# Reshaping a small helical binder against ubiquitin-related modifier 1

An aspartate stands out at the site discussed here: a negative charge in a loop, with a glutamate two positions further on and leucines and isoleucines from neighbouring strands and helices close by. Acidic and greasy patches therefore lie side by side. The target is ubiquitin-related modifier 1 from Acipenser, a small ubiquitin-like protein that carries sulfur for tRNA modification.

Target sequence: MGMTSCEETEEEPRFCEEAPGYRAKMAAPIDLHLEFGGGAELLFGGVKDHHVKLPSQSEPWNVKQLLAWIKTNLLRERPELFIQGDTVRPGILVLINDADWELMGELDYMLEDQDNVVFISTLHGG

Starting binder, 64 residues: DEEDFTEEERRVLRVFKRFLRVIKNFPGEEKRSLIRRFLRRYSRHYPRMPREFERRIREFFEDD

Structure prediction before any mutation:
Amino acid sequence: MGMTSCEETEEEPRFCEEAPGYRAKMAAPIDLHLEFGGGAELLFGGVKDHHVKLPSQSEPWNVKQLLAWIKTNLLRERPELFIQGDTVRPGILVLINDADWELMGELDYMLEDQDNVVFISTLHGG
Amino acid sequence: DEEDFTEEERRVLRVFKRFLRVIKNFPGEEKRSLIRRFLRRYSRHYPRMPREFERRIREFFEDD
């Protein structure tokens, strides 16, 4: 009764991504909805809503890494009006799933698939 | 009253005040939409806060 194991090997070993071996241990890709408002969208070509996919990487994604990714991949101009150091410029409101990021861990919040992140500037560009 | 709130509730109130300050000059419908999203998110987690939020929202709109 305990010799049923042979048949279960039949086809599953063909998935080599993160399967057996674990030689390349990477976090899964994450889909996010990014919103920019209050004039911040002007730094992104006037586009308020961005549906993006963060690629797999060796570490789980947090907001600090998201900001670096945004700077490299989405920010079109005037990075000093959005990012200061490794965080957002003072005065920018950050909401994670409609909660102020101060209550979610700020830069250390670990992003989850389908998260909604909003950046609202006080530049009155709206 | 603030002196009756837990430390976490006081933090939520602080972030709410900042939120209102940030959106003060937004177009009226956008302001209302953002306030509704904030209230929906926080009312579920902080049931003692609605009266204080309502009072500050009233004051916020009376100055327009």

The aspartate is Asp100 of the target and the glutamate is Glu102. Structures and binding effects in this document are all computed predictions; none has been measured.

A mutation such as p.Val22Ile replaces valine 22 of the binder with isoleucine. Each mutant is made from the template, the best design so far, and replaces it only if it is predicted to bind better.

1. The first mutant carries p.Val22Ile, in helix 1 of the binder. Both side chains are greasy and branched, and isoleucine is one carbon larger. The template's modelled placement on the target is too uncertain to say what Val22 touches. p.Val22Ile is worth a look, because it is predicted to impair binding to the target. The template stays as it was. The mutant's placement is just as uncertain, so the contacts can't explain the loss.

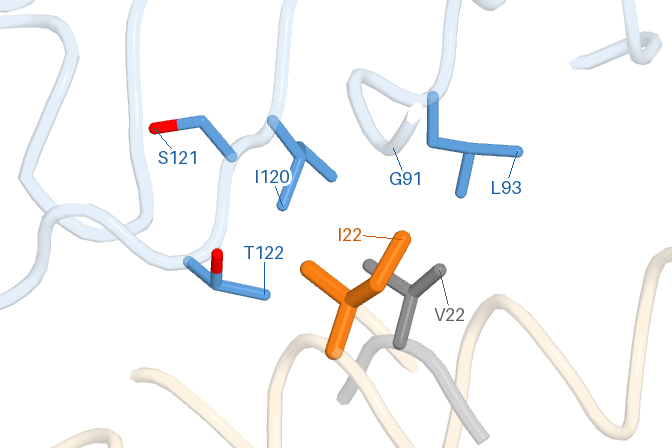
In this close-up of p.Val22Ile, the old side chain is gray, the new one orange, and target residues Gly91, Leu93, Ile120, Ser121 and Thr122 are blue. The close-ups each come from a single predicted structure, whose polar contacts are dashed; the text goes by what most predictions agree on, which may be fewer bonds.

2. The next mutation is p.Arg18Gln, also in helix 1. It swaps a long, positively charged side chain for a shorter, neutral, polar one. Contacts of Arg18 can't yet be read with any trust. If p.Arg18Gln goes ahead, the template is predicted to remain the better binder of the target, so it is kept. Gln18 has no reliable contacts either. The lost positive charge may matter near an acidic site, but that is only an inference.

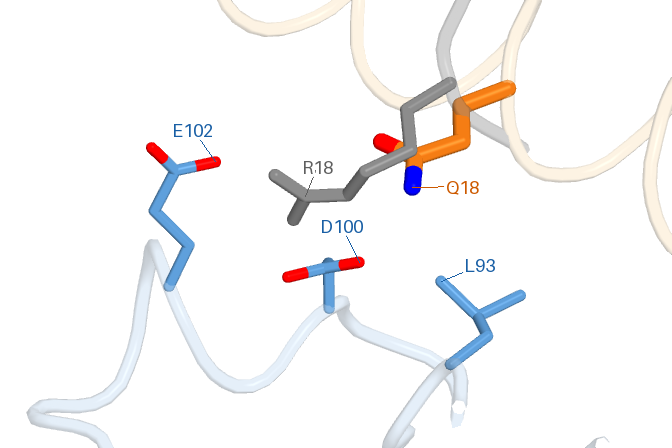
Close-up of p.Arg18Gln with target residues Leu93, Asp100 and Glu102.

3. The same position now receives lysine, p.Arg18Lys. The side chain changes shape but stays long and positively charged. As before, the old residue's contacts are unresolved. With p.Arg18Lys, the binder is expected to bind about as tightly as the template, which is left unchanged. The new contacts are unresolved too. Keeping the charge that glutamine lacks is a plausible reason for the different result.

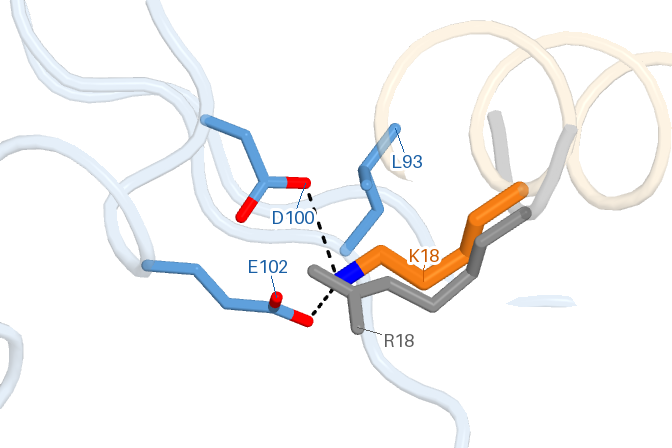
Close-up of p.Arg18Lys with target residues Leu93, Asp100 and Glu102.

4. p.Glu7Pro falls near the start of helix 1. It removes a negative charge and brings in proline, whose ring stiffens the backbone. Nothing dependable can be said about what Glu7 touches. Predicted outcome of p.Glu7Pro: it stabilizes the complex with the target. This mutant becomes the template, and Pro7 is carried forward. Pro7 itself has no lasting contact with the target, so any benefit is probably indirect, perhaps through the shape of the helix start.

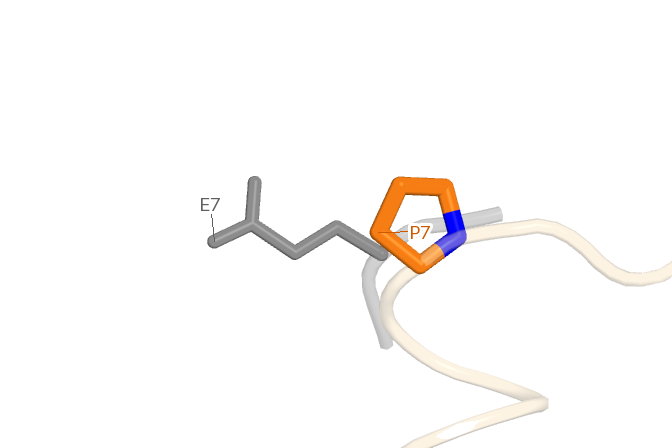
Close-up of p.Glu7Pro, with no target residue near enough to be drawn.

5. p.Val15Ile lengthens a greasy side chain in the middle of helix 1. In the template, Val15 rests against Asp100 and Leu103 of the target. For the p.Val15Ile variant, we'd expect binding to be stronger than the template's. It becomes the new template, now with Pro7 and Ile15. Ile15 keeps both contacts and also reaches Glu102. The extra carbon probably fills the space against Leu103 and its neighbours a little better.

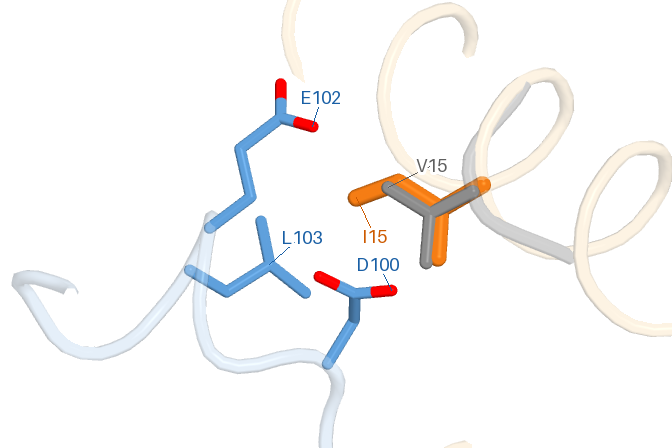
Close-up of p.Val15Ile with target residues Asp100, Glu102 and Leu103.

6. p.Phe19Tyr adds one hydroxyl group to an aromatic ring in helix 1. The template's Phe19 makes only light contact with Leu93 of the target. For the p.Phe19Tyr variant, the predicted binding affinity declines sharply, and the template stays. The modelled placement is no longer trustworthy, so Tyr19 can't be assigned any contacts. A likely reason is that the polar hydroxyl is poorly suited to a greasy neighbour such as Leu93.

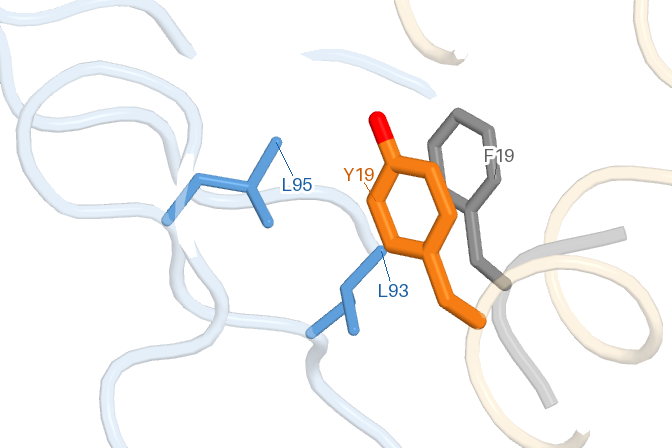
Close-up of p.Phe19Tyr with target residues Leu93 and Leu95.

7. Attention moves to helix 2 with p.Arg41Met, which trades a charged side chain for a flexible, neutral one. The side chain of Arg41 hydrogen-bonds to the backbone of the target's Asn97 and lies against Asp98 and Ala99. p.Arg41Met is worth a look, because it is predicted to impair binding to the target. The template is retained. Met41 still lies against Asp98 and Ala99, but the hydrogen bond is gone. Methionine can't replace that bond or the positive charge beside Asp98, which probably accounts for the loss.

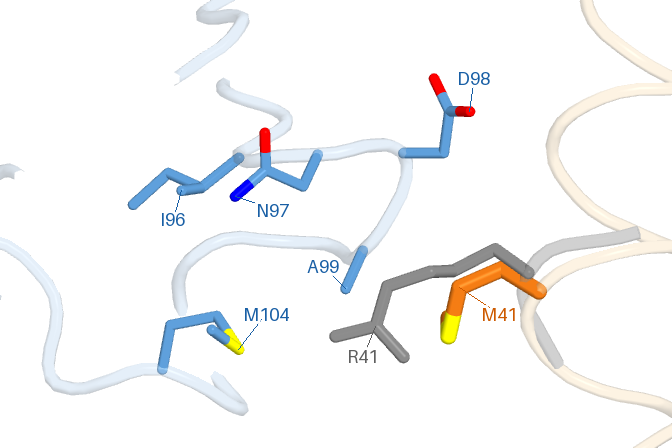
Close-up of p.Arg41Met with target residues Ile96, Asn97, Asp98, Ala99 and Met104.

8. Position 19 is revisited with p.Phe19Met, which keeps the greasy character but gives up the aromatic ring. Phe19 still only grazes Leu93. If p.Phe19Met goes ahead, the template is predicted to be much the better binder of the target, and it is kept. Surprisingly, Met19 sits more firmly against Leu93 than Phe19 does, so this contact doesn't explain the drop. The missing ring is a possible cause.

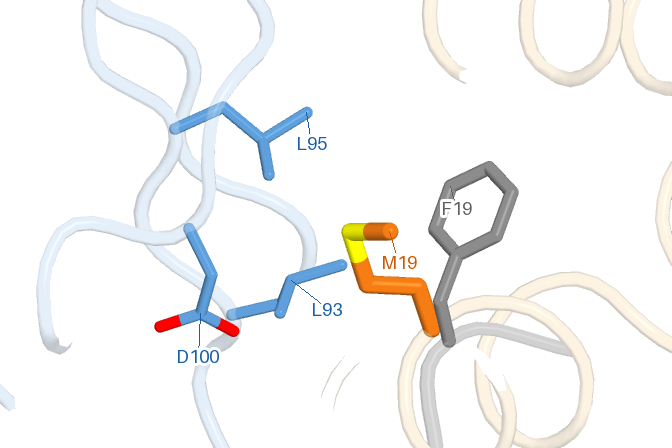
Close-up of p.Phe19Met with target residues Leu93, Leu95 and Asp100.

9. p.Ile15Lys puts a long, positively charged side chain where the template has a greasy one. Ile15 touches Asp100, Glu102 and Leu103 of the target, so the new charge would have acidic neighbours. With p.Ile15Lys, the binder is expected to bind far less tightly, and Ile15 stays in the template. The mutant has no reliable placement from which to read contacts. Burying a charged group beside Leu103 is probably costly, even with acids nearby.

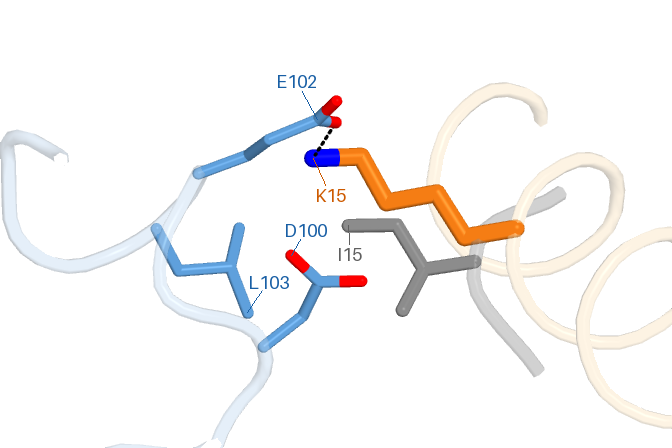
Close-up of p.Ile15Lys with target residues Asp100, Glu102 and Leu103.

10. Two mutations arrive together: p.Arg11Asp in helix 1 and p.Asn25Gln in a loop. Arg11 forms a salt bridge with the target's Glu102, its side chain hydrogen-bonds to that residue's backbone, and it also lies against Leu103. Asn25 has a faint contact with His124. Predicted outcome of p.Arg11Asp with p.Asn25Gln: the pair strongly destabilizes the complex with the target. The template is unchanged. Neither new residue has dependable contacts. An aspartate facing Glu102 would set like charges against each other, a plausible cause, but the two mutations aren't tested apart.

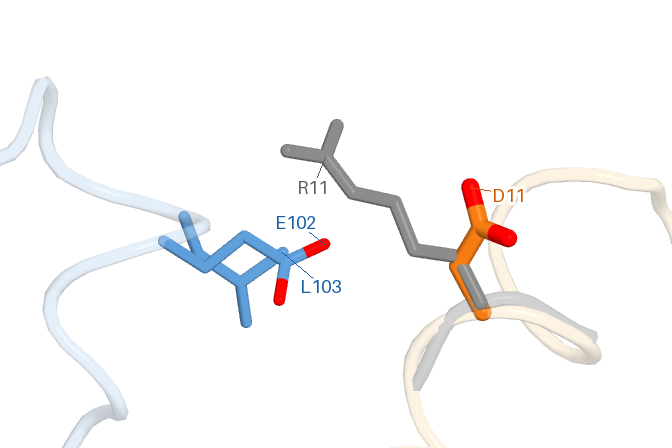
Close-up of p.Arg11Asp, with the variant laid onto the earlier design's pose, and target residues Glu102 and Leu103.

11. p.Arg18Tyr returns to position 18, this time with a neutral aromatic side chain. The template's placement is now clear enough to show Arg18 forming salt bridges with Asp100 and Glu102 of the target. For the p.Arg18Tyr variant, we'd expect binding to be much weaker than the template's. Arg18 is kept. The mutant's contacts can't be read reliably. Tyrosine has no positive charge to pair with the two acids, which fits the earlier results with glutamine and lysine.

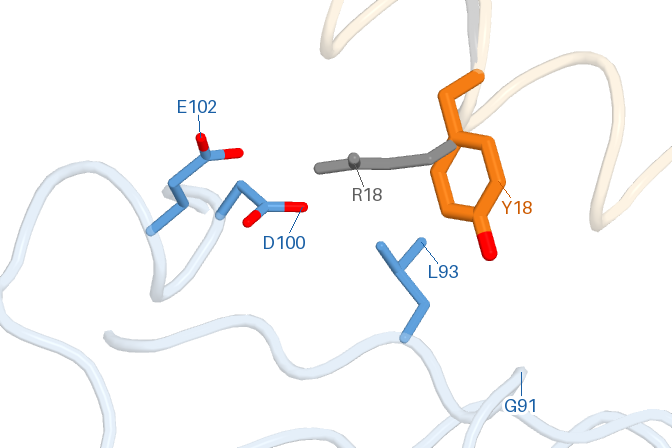
Close-up of p.Arg18Tyr with target residues Gly91, Leu93, Asp100 and Glu102.

12. The next mutant joins p.Glu8Met in helix 1 to p.Leu34Val in helix 2. The first replaces an acid with a greasy side chain; the second shortens a greasy one. Glu8 has a marginal contact with Leu103 of the target, and Leu34 a similar one with Ile120. For this double variant, the predicted binding affinity declines steeply, and the template stays. No trustworthy contacts remain to compare. The earlier contacts were slight, so they don't explain so large a loss, and neither mutation can be singled out.

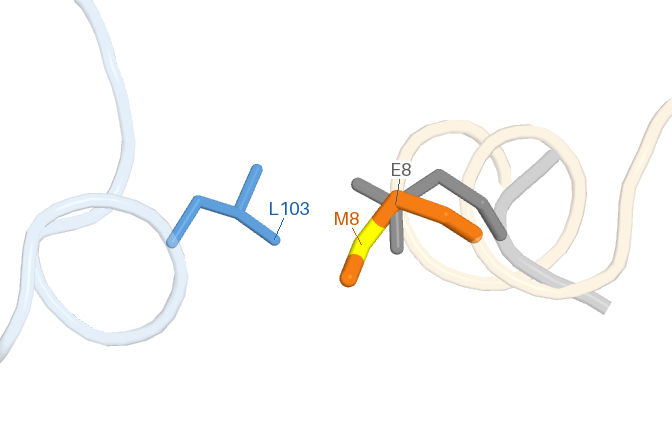
Close-up of p.Glu8Met with target residue Leu103.

13. Another pair follows: p.Asp1Ser at the very start of the chain and p.Phe26Leu in the loop between the helices. Asp1 has no lasting contact with the target, while Phe26 lies against Gly38 and Ile120. The pair is worth a look, because it is predicted to improve binding to the target by a wide margin. The template now carries Ser1 and Leu26 alongside Pro7 and Ile15. Ser1 remains clear of the target. Leu26 keeps Ile120 but gives up Gly38, while the side chain of Arg18 gains a hydrogen bond to the backbone of Ile92. A smaller greasy residue may simply fit better at position 26, though the pair was never split to check.

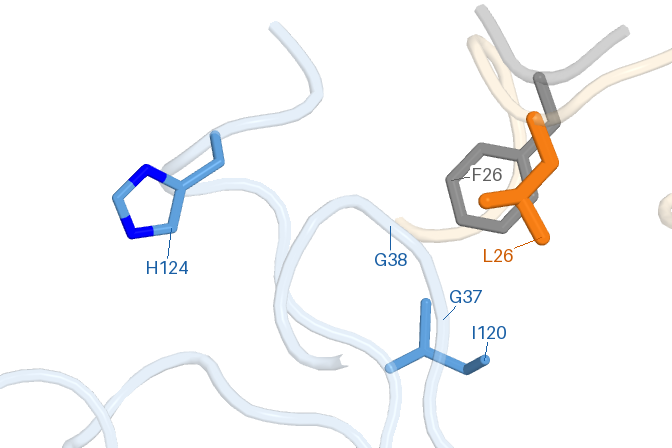
Close-up of p.Phe26Leu with target residues Gly37, Gly38, Ile120 and His124.

14. p.Phe19Ala cuts the aromatic side chain at position 19 down to a single methyl group. In the current template, Phe19 lies firmly against Leu93 of the target. If p.Phe19Ala goes ahead, the template is predicted to remain by far the better binder of the target, so Phe19 is kept. Ala19 still meets Leu93. Elsewhere, Arg18 gains a salt bridge with Glu102 but loses its hydrogen bond to Ile92, while the binder's Ile23 and Leu34 pick up Leu93 and Leu95. These gains evidently don't compensate, probably because alanine offers so little greasy surface.

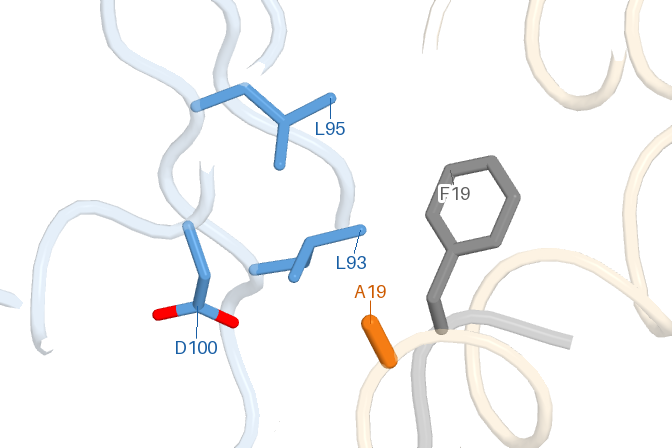
Close-up of p.Phe19Ala with target residues Leu93, Leu95 and Asp100.

15. p.Glu3Ala removes a negative charge from the loop that leads into helix 1. Glu3 has no stable contact with the target. With p.Glu3Ala, the binder is expected to bind about as tightly as before, and the template is left alone. Ala3 makes no stable contact either, so a neutral result is unsurprising.

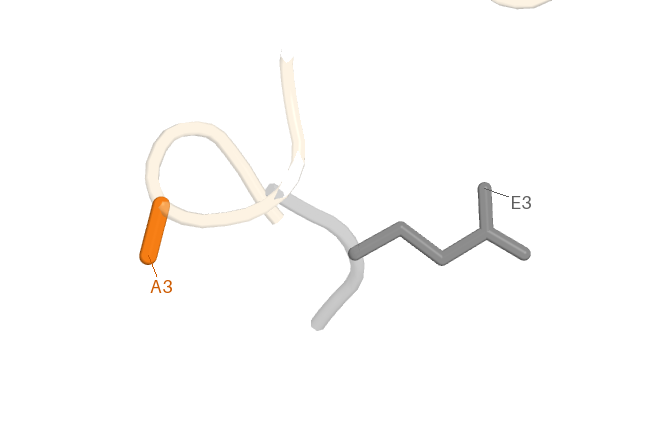
Close-up of p.Glu3Ala, with the old binder laid onto the new pose and no target residue near enough to be drawn.

16. p.Val22Ile is tried again, now in a template with Ser1, Pro7, Ile15 and Leu26. This time the old residue's contacts are visible: Val22 sits against Leu93 and Ile120 of the target. Predicted outcome of p.Val22Ile: it leaves the complex with the target about as stable as before. The template keeps Val22. Ile22 meets the same two residues, and two similar greasy side chains seem to serve about equally well here.

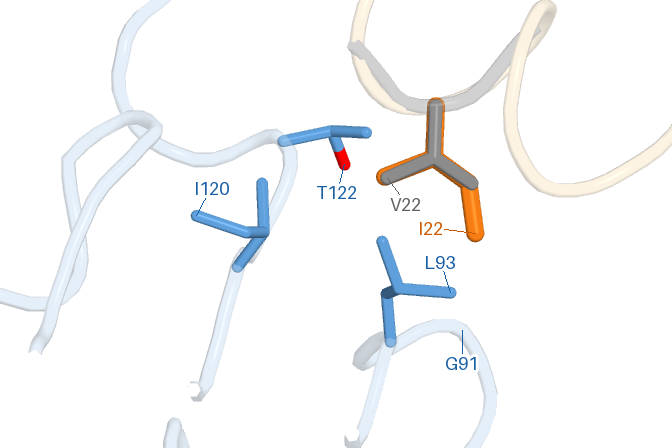
Close-up of p.Val22Ile in the later template with target residues Gly91, Leu93, Ile120 and Thr122.

17. p.Glu29Ala takes a negative charge off helix 2. Glu29 doesn't touch the target in any lasting way. For the p.Glu29Ala variant, we'd expect binding to be roughly on par with the template's, which remains in place. Ala29 is equally free of the target, which probably explains why little changes.

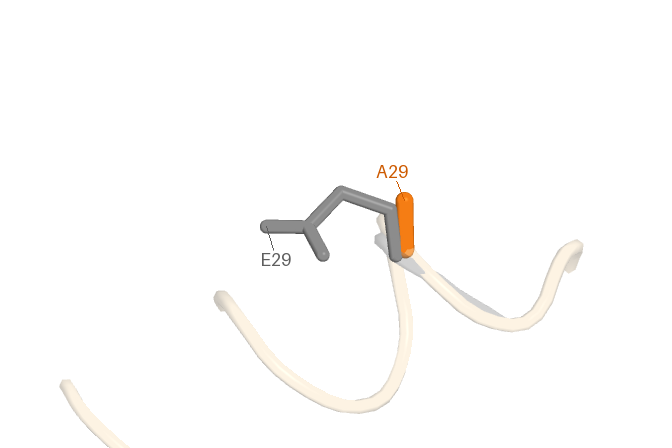
Close-up of p.Glu29Ala, with no target residue near enough to be drawn.

18. The last mutant combines p.Val22Ile with p.Lys24Ala, both in helix 1. Val22 lies against Leu93 and Ile120 of the target, whereas Lys24 has no steady contact. For this double variant, the predicted binding affinity holds roughly steady, and the template stands. Ile22 keeps both contacts and Ala24 makes none. The hydrogen bond from Arg18 to the backbone of Ile92 disappears, yet the prediction hardly moves, so that bond may contribute little by itself.

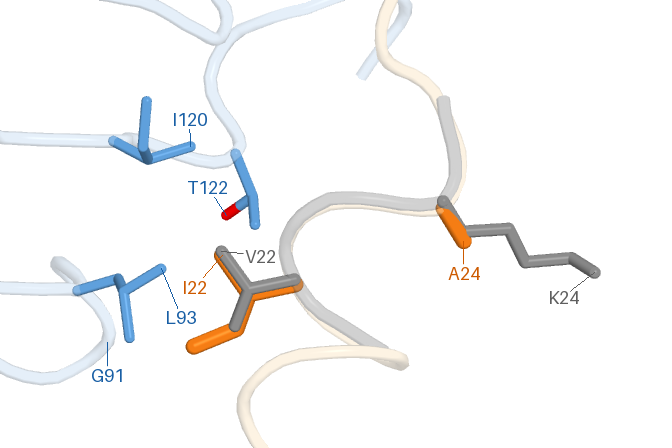
Close-up of p.Val22Ile with p.Lys24Ala and target residues Gly91, Leu93, Ile120 and Thr122.

The best design overall is the thirteenth mutant, which carries p.Asp1Ser, p.Glu7Pro, p.Val15Ile and p.Phe26Leu. It is predicted to bind far better than the starting binder, and its modelled placement on the target is now a confident one.

Final binder: SEEDFTPEERRVLRIFKRFLRVIKNLPGEEKRSLIRRFLRRYSRHYPRMPREFERRIREFFEDD

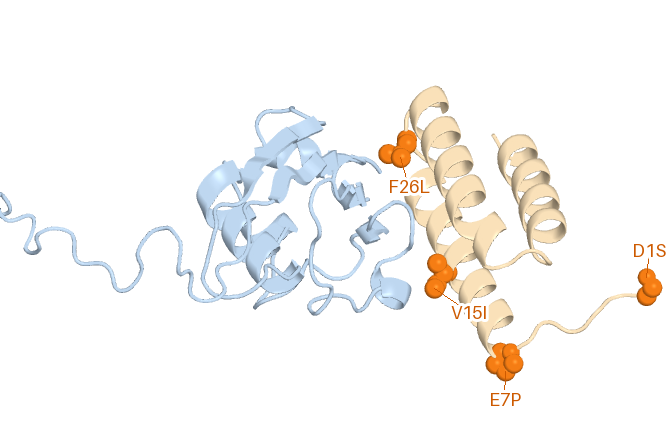
The whole final complex, with the target in pale blue, the binder in pale orange, and the side chains that differ from the start as orange spheres.

What this target wants from a binder, as far as the predictions show, is a greasy strip flanked by positive charge. The strip runs along helix 1 and into the loop. At position 15, the predictions favor isoleucine over valine and strongly disfavor lysine. Position 19 calls for phenylalanine: tyrosine, methionine and alanine are all predicted to be much worse, so both the ring and its purely greasy character seem to count. Position 22 accepts valine or isoleucine in the final setting, although isoleucine looked worse in the starting binder. Leucine at 26 belongs to the best design, but its share of that gain is unknown because Ser1 arrived with it.

The positive charges face the target's acids. Position 18 should stay arginine or perhaps lysine, which was tested only in the starting binder; neutral glutamine and tyrosine are both disfavored there. Arginine at 41 is preferred over methionine, probably for its hydrogen bond to the backbone of Asn97. Arg11 pairs with Glu102, and an acid there looks unwise, though that mutant also changed Asn25.

Other modelled contacts are worth preserving but were never tested: Arg14 with Glu102, Arg37 with Glu35 and Asp98, Glu30 with Lys48, and Tyr42 against Ala99 and Leu103, with a side-chain hydrogen bond to the backbone of Asp100.

Away from the interface, the predictions favor no particular choice at positions 3 and 29, where alanine changes little. Position 7 is a reminder that distance from the target doesn't make a residue irrelevant: proline there is predicted to help without touching the target at all.